Side-chain changes in a nanobody against isochorismatase

The target, isochorismatase from Desulfovibrio: MKLFTTCVMACLLLFAPHAATAEYRDILQEWGAVQVPEKPPVQAVSVDHSTTALLILDIEELTCNEERRPRCLETVPRIEALMRKARNAGMPVIYSLTTRGTRESILPPVTPRQIDPVVQSSVDKFFNTPLAAILDDMRIKAVIVTGTAAHGAVLHTATGAAQRGLQVILPVDALSASSLYIEQAAVWLLHTGPATSQRLILTRTADISVQ

The starting nanobody: QVQLVESGGGPVEAGGSLRLSCAASGRTASKLTMAWFRQAPGKEREFLSVLFSWSDTPSIADSVKGRFTMSRDPAKITVYLQMNGLKPEDTAVYYCAAVPRLRPGSPDIDDLFDDWGQGTQVTVSS

This is the structural model for those sequences.
Amino acid sequence: MKLFTTCVMACLLLFAPHAATAEYRDILQEWGAVQVPEKPPVQAVSVDHSTTALLILDIEELTCNEERRPRCLETVPRIEALMRKARNAGMPVIYSLTTRGTRESILPPVTPRQIDPVVQSSVDKFFNTPLAAILDDMRIKAVIVTGTAAHGAVLHTATGAAQRGLQVILPVDALSASSLYIEQAAVWLLHTGPATSQRLILTRTADISVQ
Amino acid sequence: QVQLVESGGGPVEAGGSLRLSCAASGRTASKLTMAWFRQAPGKEREFLSVLFSWSDTPSIADSVKGRFTMSRDPAKITVYLQMNGLKPEDTAVYYCAAVPRLRPGSPDIDDLFDDWGQGTQVTVSS
Repeated sequence: MKLFTTCVMACLLLFAPHAATAEYRDILQEWGAVQVPEKPPVQAVSVDHSTTALLILDIEELTCNEERRPRCLETVPRIEALMRKARNAGMPVIYSLTTRGTRESILPPVTPRQIDPVVQSSVDKFFNTPLAAILDDMRIKAVIVTGTAAHGAVLHTATGAAQRGLQVILPVDALSASSLYIEQAAVWLLHTGPATSQRLILTRTADISVQ
Repeated sequence: QVQLVESGGGPVEAGGSLRLSCAASGRTASKLTMAWFRQAPGKEREFLSVLFSWSDTPSIADSVKGRFTMSRDPAKITVYLQMNGLKPEDTAVYYCAAVPRLRPGSPDIDDLFDDWGQGTQVTVSS
């Protein structure tokens, strides 16, 4: 009985060293082994209406519809509620458009007023737009970033704001993409990113109070 | 505080054109956000257009889009309202308004502007 146990143990040891000599595998080779990280915490936040702006990014007929991004439509009532809170407190609301968008293509629940600033760019809403100048003129120190897509306008504009020294407030129920993986990845990158992690607050629209 | 003086109003025939001017004076060390409004007899004041301090591209109200446009002179102290294809319903007193720093969170757009001109009359005959 002990000889058979020793033989089985020796056979297992003979195969173990060769399995331990794994070579480097690139991320596509490791793809199926990647584990989902623990969800980041959210927190309630109070913002100062005089130094904070609400950004509503690319909420348009073409980007935010049942066919392309049904989850974007779910965010619209939440963004609308936050917009109303911002306006009632005197906090600026700033919009963006995709390169094909117009002011009229913005979904009715979040319609800009004529005096609300609107900028237009393909992805990063700071790139080749007056957005930085607008925020400086208004003395903004923090931005609440909402809209679509999570890995496009939201990710790049939030990163651009953080790199400019702004506090970034990200309500996780006010961003969307075509898949949960994209939404999760965008939130994770902002949460852990070297440009964003120190300036990011994750929250929900209902947990933002405007002072 | 700035003083705003509108000019260029007057009578015009339907289909005609007018160019209104608004000159700002006083403490204007930087570009202002400036807007045009109008008020017809017995009506509430109507927003027409705005030029933000950070832009030379105006935002124009839907009611006059395609007929009216707004611009700023190179010295940045005078704004213009170009009105084309004028109709009798365009008859109103036209006002210029200004603010150094816009905070667009107020429910009432009129309350966003600190300084107002006295207005200039535009009368469009049929």

The site centers on a target loop, Arg113 to Pro117, beside helical Pro130, Ile134, Asp137 and Met138, with Gly90, Pro92 and Arg139 nearby. Numbering is sequential along each chain, without an antibody scheme. Changed residues belong to the binder, and the partners they touch belong to the target. All structures and binding effects are computed estimates awaiting experimental confirmation. Each mutant is compared with the reference, the best design so far.

1. W54I replaces a CDR2 tryptophan lying against Pro117, Pro130, Ile134 and Asp137. We'd expect weaker binding than the starting design's. No reliable pose emerges; isoleucine may be too small to span this largely nonpolar patch.

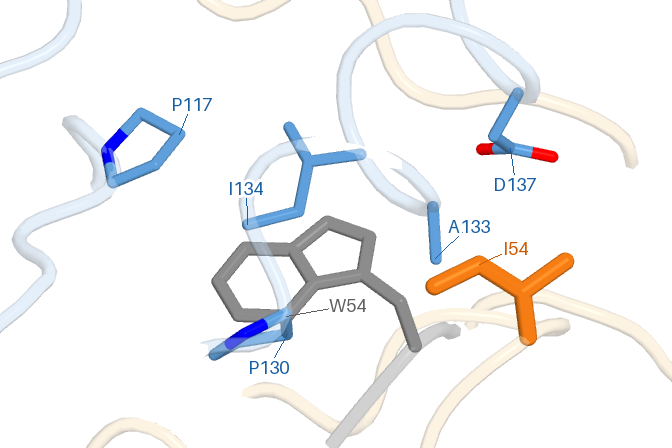
W54I near Pro117, Pro130, Ile134 and Asp137, with the old side chain gray, the new one orange and target residues blue. Throughout, dashed lines are the polar contacts of just the one model drawn; only those that persist from model to model count as bonds in the text.

2. L102F+G105N alters CDR3, where Leu102 grazes Ile115 and Met138, and Gly105 grazes Gly90 and Met91. The predicted verdict is stabilizing, and this becomes the reference. Phe102 packs against Ile115, Asn105 remains peripheral, and binder Arg103 gains hydrogen bonds to the backbone of target Ser50 and Met138. Fuller nonpolar packing may help, though the changes cannot be separated.

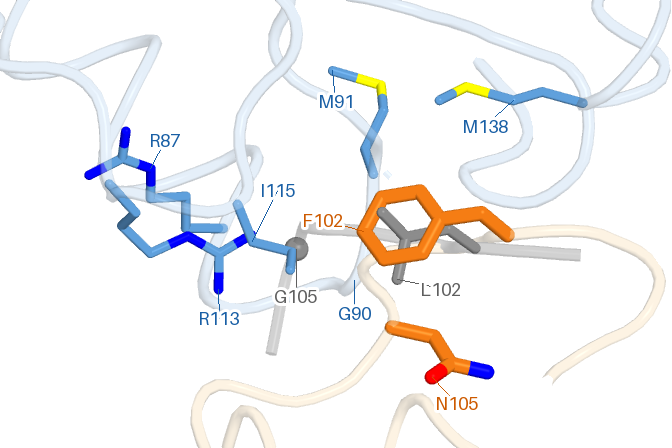
L102F+G105N near target Gly90, Met91, Ile115 and Met138.

3. S59N+L112Y changes CDR2 Ser59, hydrogen-bonded to the Gln114 backbone, and CDR3 Leu112, resting on Ile115. Predicted affinity rises above the reference's, and both are kept. Asn59 preserves the backbone bond, while Tyr112 retains the packing and adds a hydrogen bond to Arg113. That addition may outweigh a backbone bond lost between binder Ser106 and target Arg113.

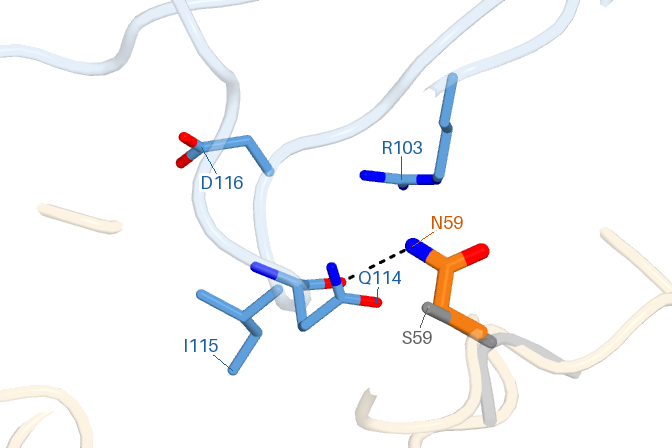
S59N near target Gln114, Ile115 and Asp116.

4. W54A+R101Y removes the tryptophan covering Pro117, Pro130 and Ile134, and a CDR3 arginine touching Asp137 near the like-charged Arg139. Against the reference, it is predicted to lose heavily. Ala54 contacts Ala133 and Asp137 instead, and Tyr101 hydrogen-bonds to Arg139. Binder Phe52 picks up Pro117 and Ile134, but plausibly cannot substitute for the missing indole ring.

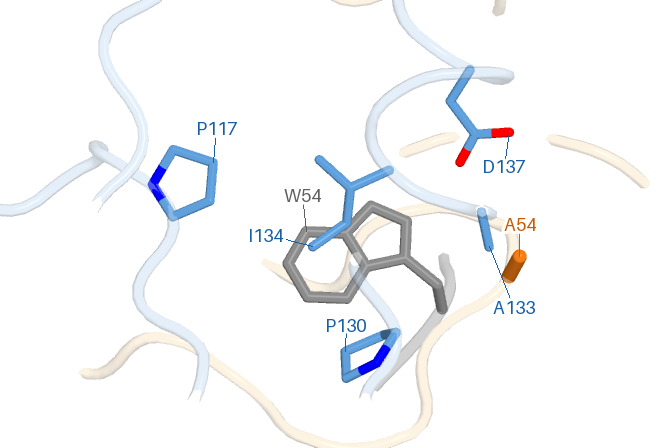
W54A near target Pro117, Pro130, Ala133, Ile134 and Asp137.

5. S53D+F113S changes CDR2 Ser53, which brushes Asp137, and CDR3 Phe113, which leans on Ile115. If these are introduced, binding is expected to weaken greatly. The model finds no dependable pose. Placing an acid beside Asp137 and stripping a ring from Ile115 could each be responsible.

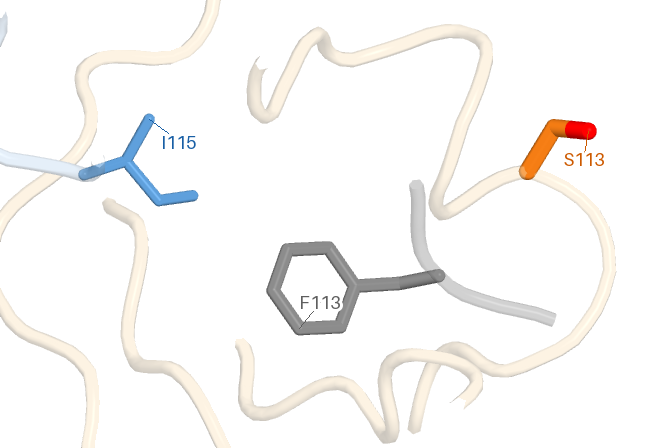
F113S laid onto the earlier design's pose, beside target Ile115.

6. P104L+S106H replaces a CDR3 proline seated on Pro92 and Met138, and a serine skimming Gly90. When both enter the reference, predicted binding is greatly weakened. The pose is uncertain; losing proline's rigidity or adding bulk at 106 might disturb the loop.

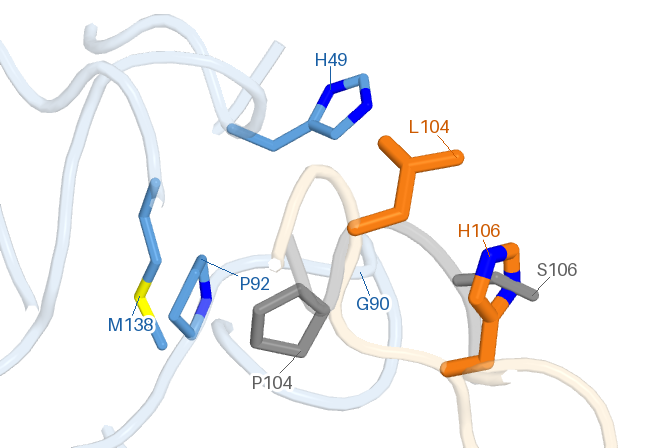
P104L+S106H near target His49, Gly90, Pro92 and Met138.

7. N59W+Y112W replaces the hydrogen-bond partners of the Gln114 backbone and Arg113, the tyrosine also touching Ile115. We'd expect much weaker binding than the reference's. No convincing complex forms, perhaps because the bulky indoles cannot reproduce those polar contacts.

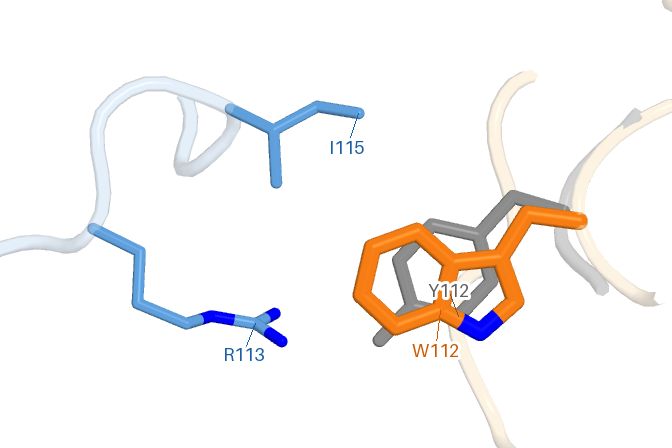
Y112W laid onto the earlier design's pose, beside target Arg113 and Ile115.

8. F52L+S53N+I109R alters CDR2 Phe52, lightly touching Ile115 and Pro117, Ser53, near Asp137, and CDR3 Ile109, packed against Ile115. The computed verdict is strongly destabilizing. No trustworthy pose remains. A charge against nonpolar Ile115 is one suspect among the changes.

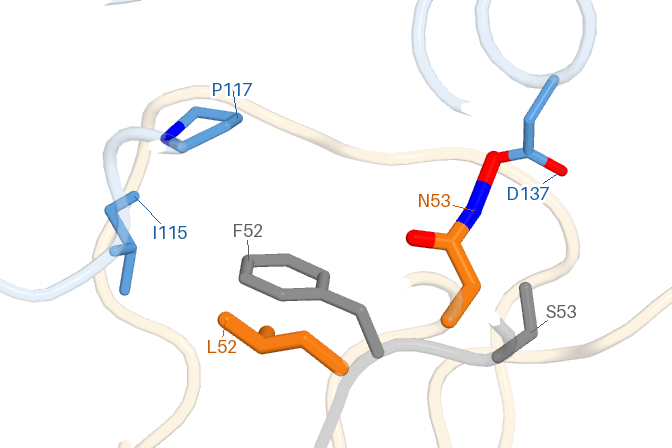
F52L+S53N near target Ile115, Pro117 and Asp137.

9. R101K exchanges the arginine that touches Asp137 and sits close to Arg139. Predicted affinity climbs far above the reference's, and the mutant takes its place. Lys101 still contacts Asp137, without the close approach to Arg139, so eased repulsion is a likely reason. Binder Val50, Phe52 and Asn59 also gain packing on Ile115, Pro117 and Gln114 respectively, although Phe102 loses a backbone bond to Asp137.

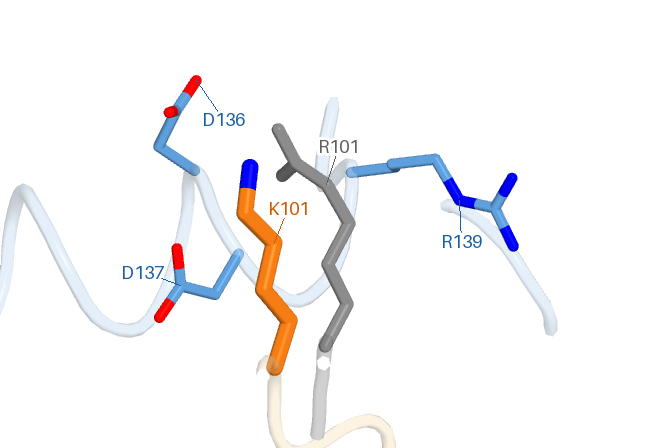
R101K near target Asp136, Asp137 and Arg139.

10. S106R+Y112F changes Ser106, now bonded backbone to backbone with Gly90, and Tyr112, which engages Arg113 and Ile115. Against the reference, it is predicted to lose by a wide margin. The model cannot settle on a pose. Phenylalanine lacks the hydroxyl presumably serving Arg113, and arginine may crowd position 106.

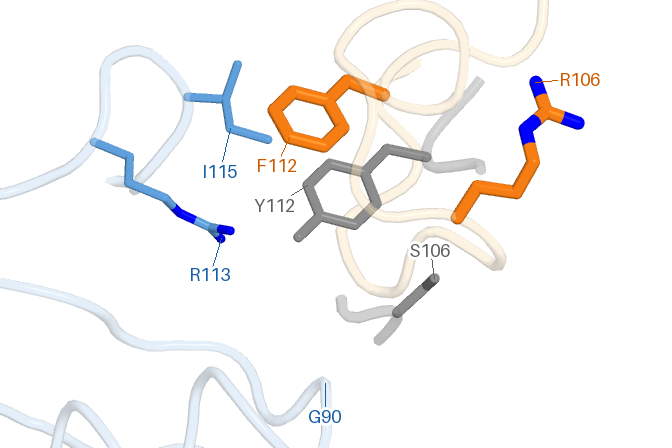
Y112F+S106R near target Gly90, Arg113 and Ile115.

11. N59Y+S106V+P107V replaces the asparagine bound to Gln114 and neighboring CDR3 residues that meet Gly90. If these are introduced, modelled binding falls sharply. With no reliable pose, we can only suspect crowding at 59 or a reshaped CDR3 backbone.

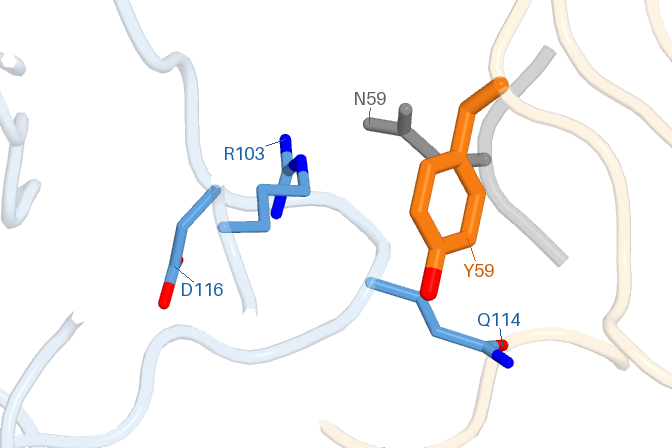
N59Y near target Arg103, Gln114 and Asp116.

12. K101R+P104I+I109V changes the residues contacting, respectively, Asp137, the Pro92 and Met138 pair, and Ile115. When they enter the reference, predicted binding is weakened. Ile104 and Val109 keep those partners. Arg101 forms salt bridges with Asp136 and Asp137 but again approaches Arg139, while binder Phe52, Asn59 and Phe102 lose some packing. This fits mutant 9, suggesting that salt bridges need not repay nearby repulsion, though the other changes may contribute.

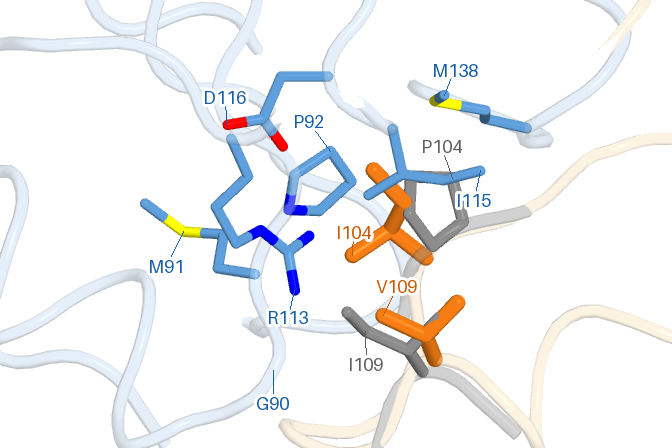
P104I+I109V near target Pro92, Ile115 and Met138.

13. D108N neutralizes a CDR3 residue with no persistent target contact. We'd expect binding on par with the reference's, and the change is not kept. Asn108 also stays clear of the target, so this charge seems to matter little.

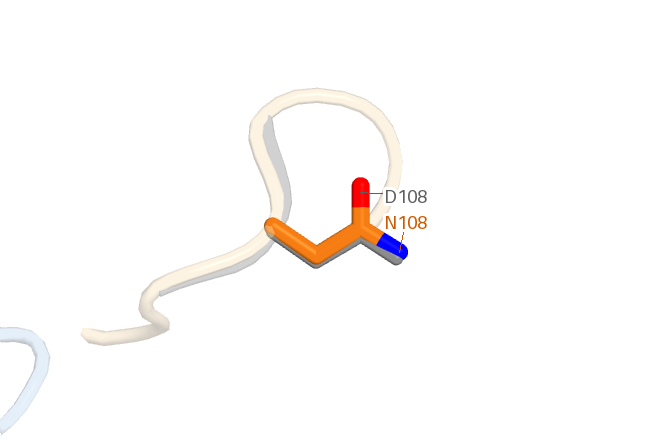
D108N, with no target residue close enough to be drawn.

14. N59S+R103E+P107S alters Asn59 on Gln114, Pro107 on Gly90, and CDR3 Arg103, which bonds to the Asp137 backbone and lies against Met138 and Arg139. The predicted verdict is strongly destabilizing, and no credible pose is found. Glutamate might seem suited to Arg139, but it cannot donate arginine's hydrogen bonds to backbone carbonyls. The accompanying changes could also be responsible.

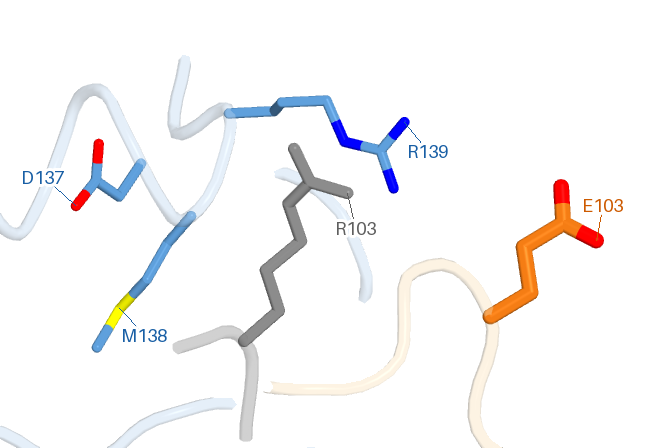
R103E laid onto the earlier design's pose, near target Asp137, Met138 and Arg139.

15. L32A+P100I+N105R changes CDR1 Leu32 and CDR3 Pro100, neither in steady contact, and Asn105, which grazes His49, Ser50 and Gly90. Predicted affinity rises above the reference's, and all three are kept. Ala32 stays away and Ile100 brushes Asp137, while Arg105 packs on Ser50 and makes a backbone hydrogen bond to His49. Binder Arg103 trades its bond to Asp137 for bonds to the target's Ser50 and Met138 backbone. Better anchoring of CDR3 may explain the gain.

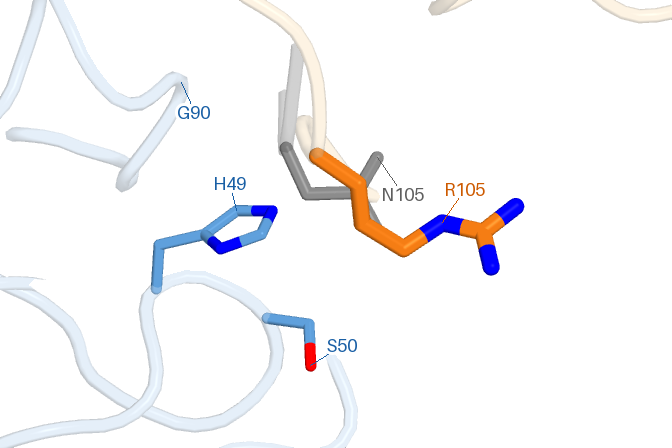
N105R near target His49, Ser50 and Gly90.

16. P104Q+S106R replaces the proline on Pro92 and Met138 and the serine just reaching Gly90. Against the reference, it is predicted to lose badly. No firm pose results. Glutamine is polar for this patch, and every mutant enlarging 106 has lost its pose, though always alongside other changes.

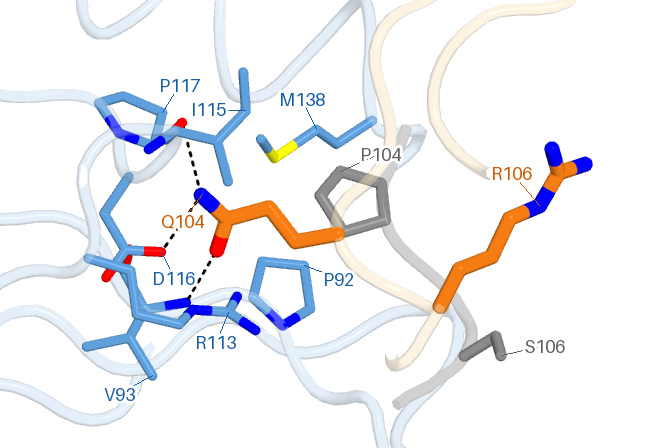
P104Q+S106R near target Pro92, Arg113, Ile115 and Met138.

17. F52L+I109V shrinks Phe52, now packed on Ile115 and Pro117, and Ile109, also on Ile115. If both are introduced, binding is expected to weaken greatly. The pose becomes unreliable. Val109 held its contact in mutant 12, so suspicion falls on losing the ring, or on thinning both contacts together.

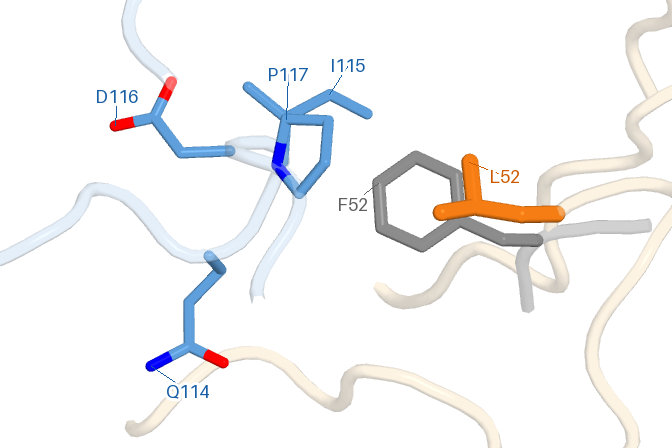
F52L near target Gln114, Ile115 and Pro117.

The best design is mutant 15, carrying L32A+S59N+P100I+R101K+L102F+G105R+L112Y relative to the start. It has a confidently modelled interface and far stronger predicted binding.

Its sequence: QVQLVESGGGPVEAGGSLRLSCAASGRTASKATMAWFRQAPGKEREFLSVLFSWSDTPNIADSVKGRFTMSRDPAKITVYLQMNGLKPEDTAVYYCAAVIKFRPRSPDIDDYFDDWGQGTQVTVSS

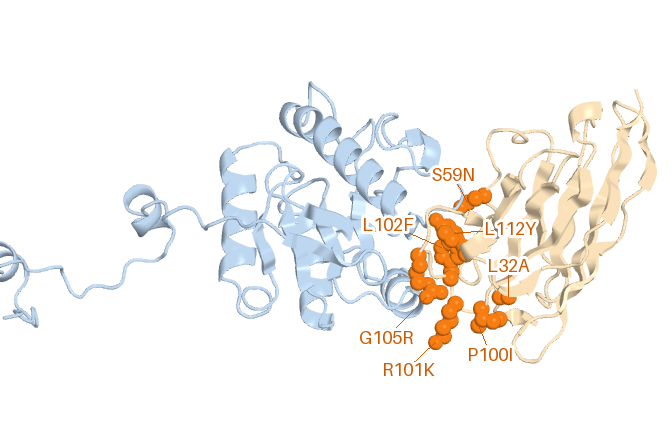
The final complex, target pale blue and binder pale orange, with side chains that differ from the start as orange spheres.

The predictions favor a nonpolar collar around target Ile115, built from binder Phe47, Val50, Phe52, Phe102, Ile109, Tyr112 and Phe113, with the large ring of Trp54 covering target Pro117, Pro130 and Ile134. Around this core, they favor a compact polar residue at binder 59 for Gln114, tyrosine at 112 for Arg113, and proline at 104 against Pro92 and Met138. Binder Arg103 and Arg105 secure CDR3 to the target's backbone, and framework Lys65 pairs with target Glu104. The clearest single preference is lysine over arginine at binder 101, beside target Asp137 and Arg139.

The predictions argue against shrinking Trp54. Less certainly, because these changes came in combination, they disfavor shrinking or charging the collar, placing large rings at 59, enlarging Ser106, replacing Pro107, or putting acids at 53 or 103.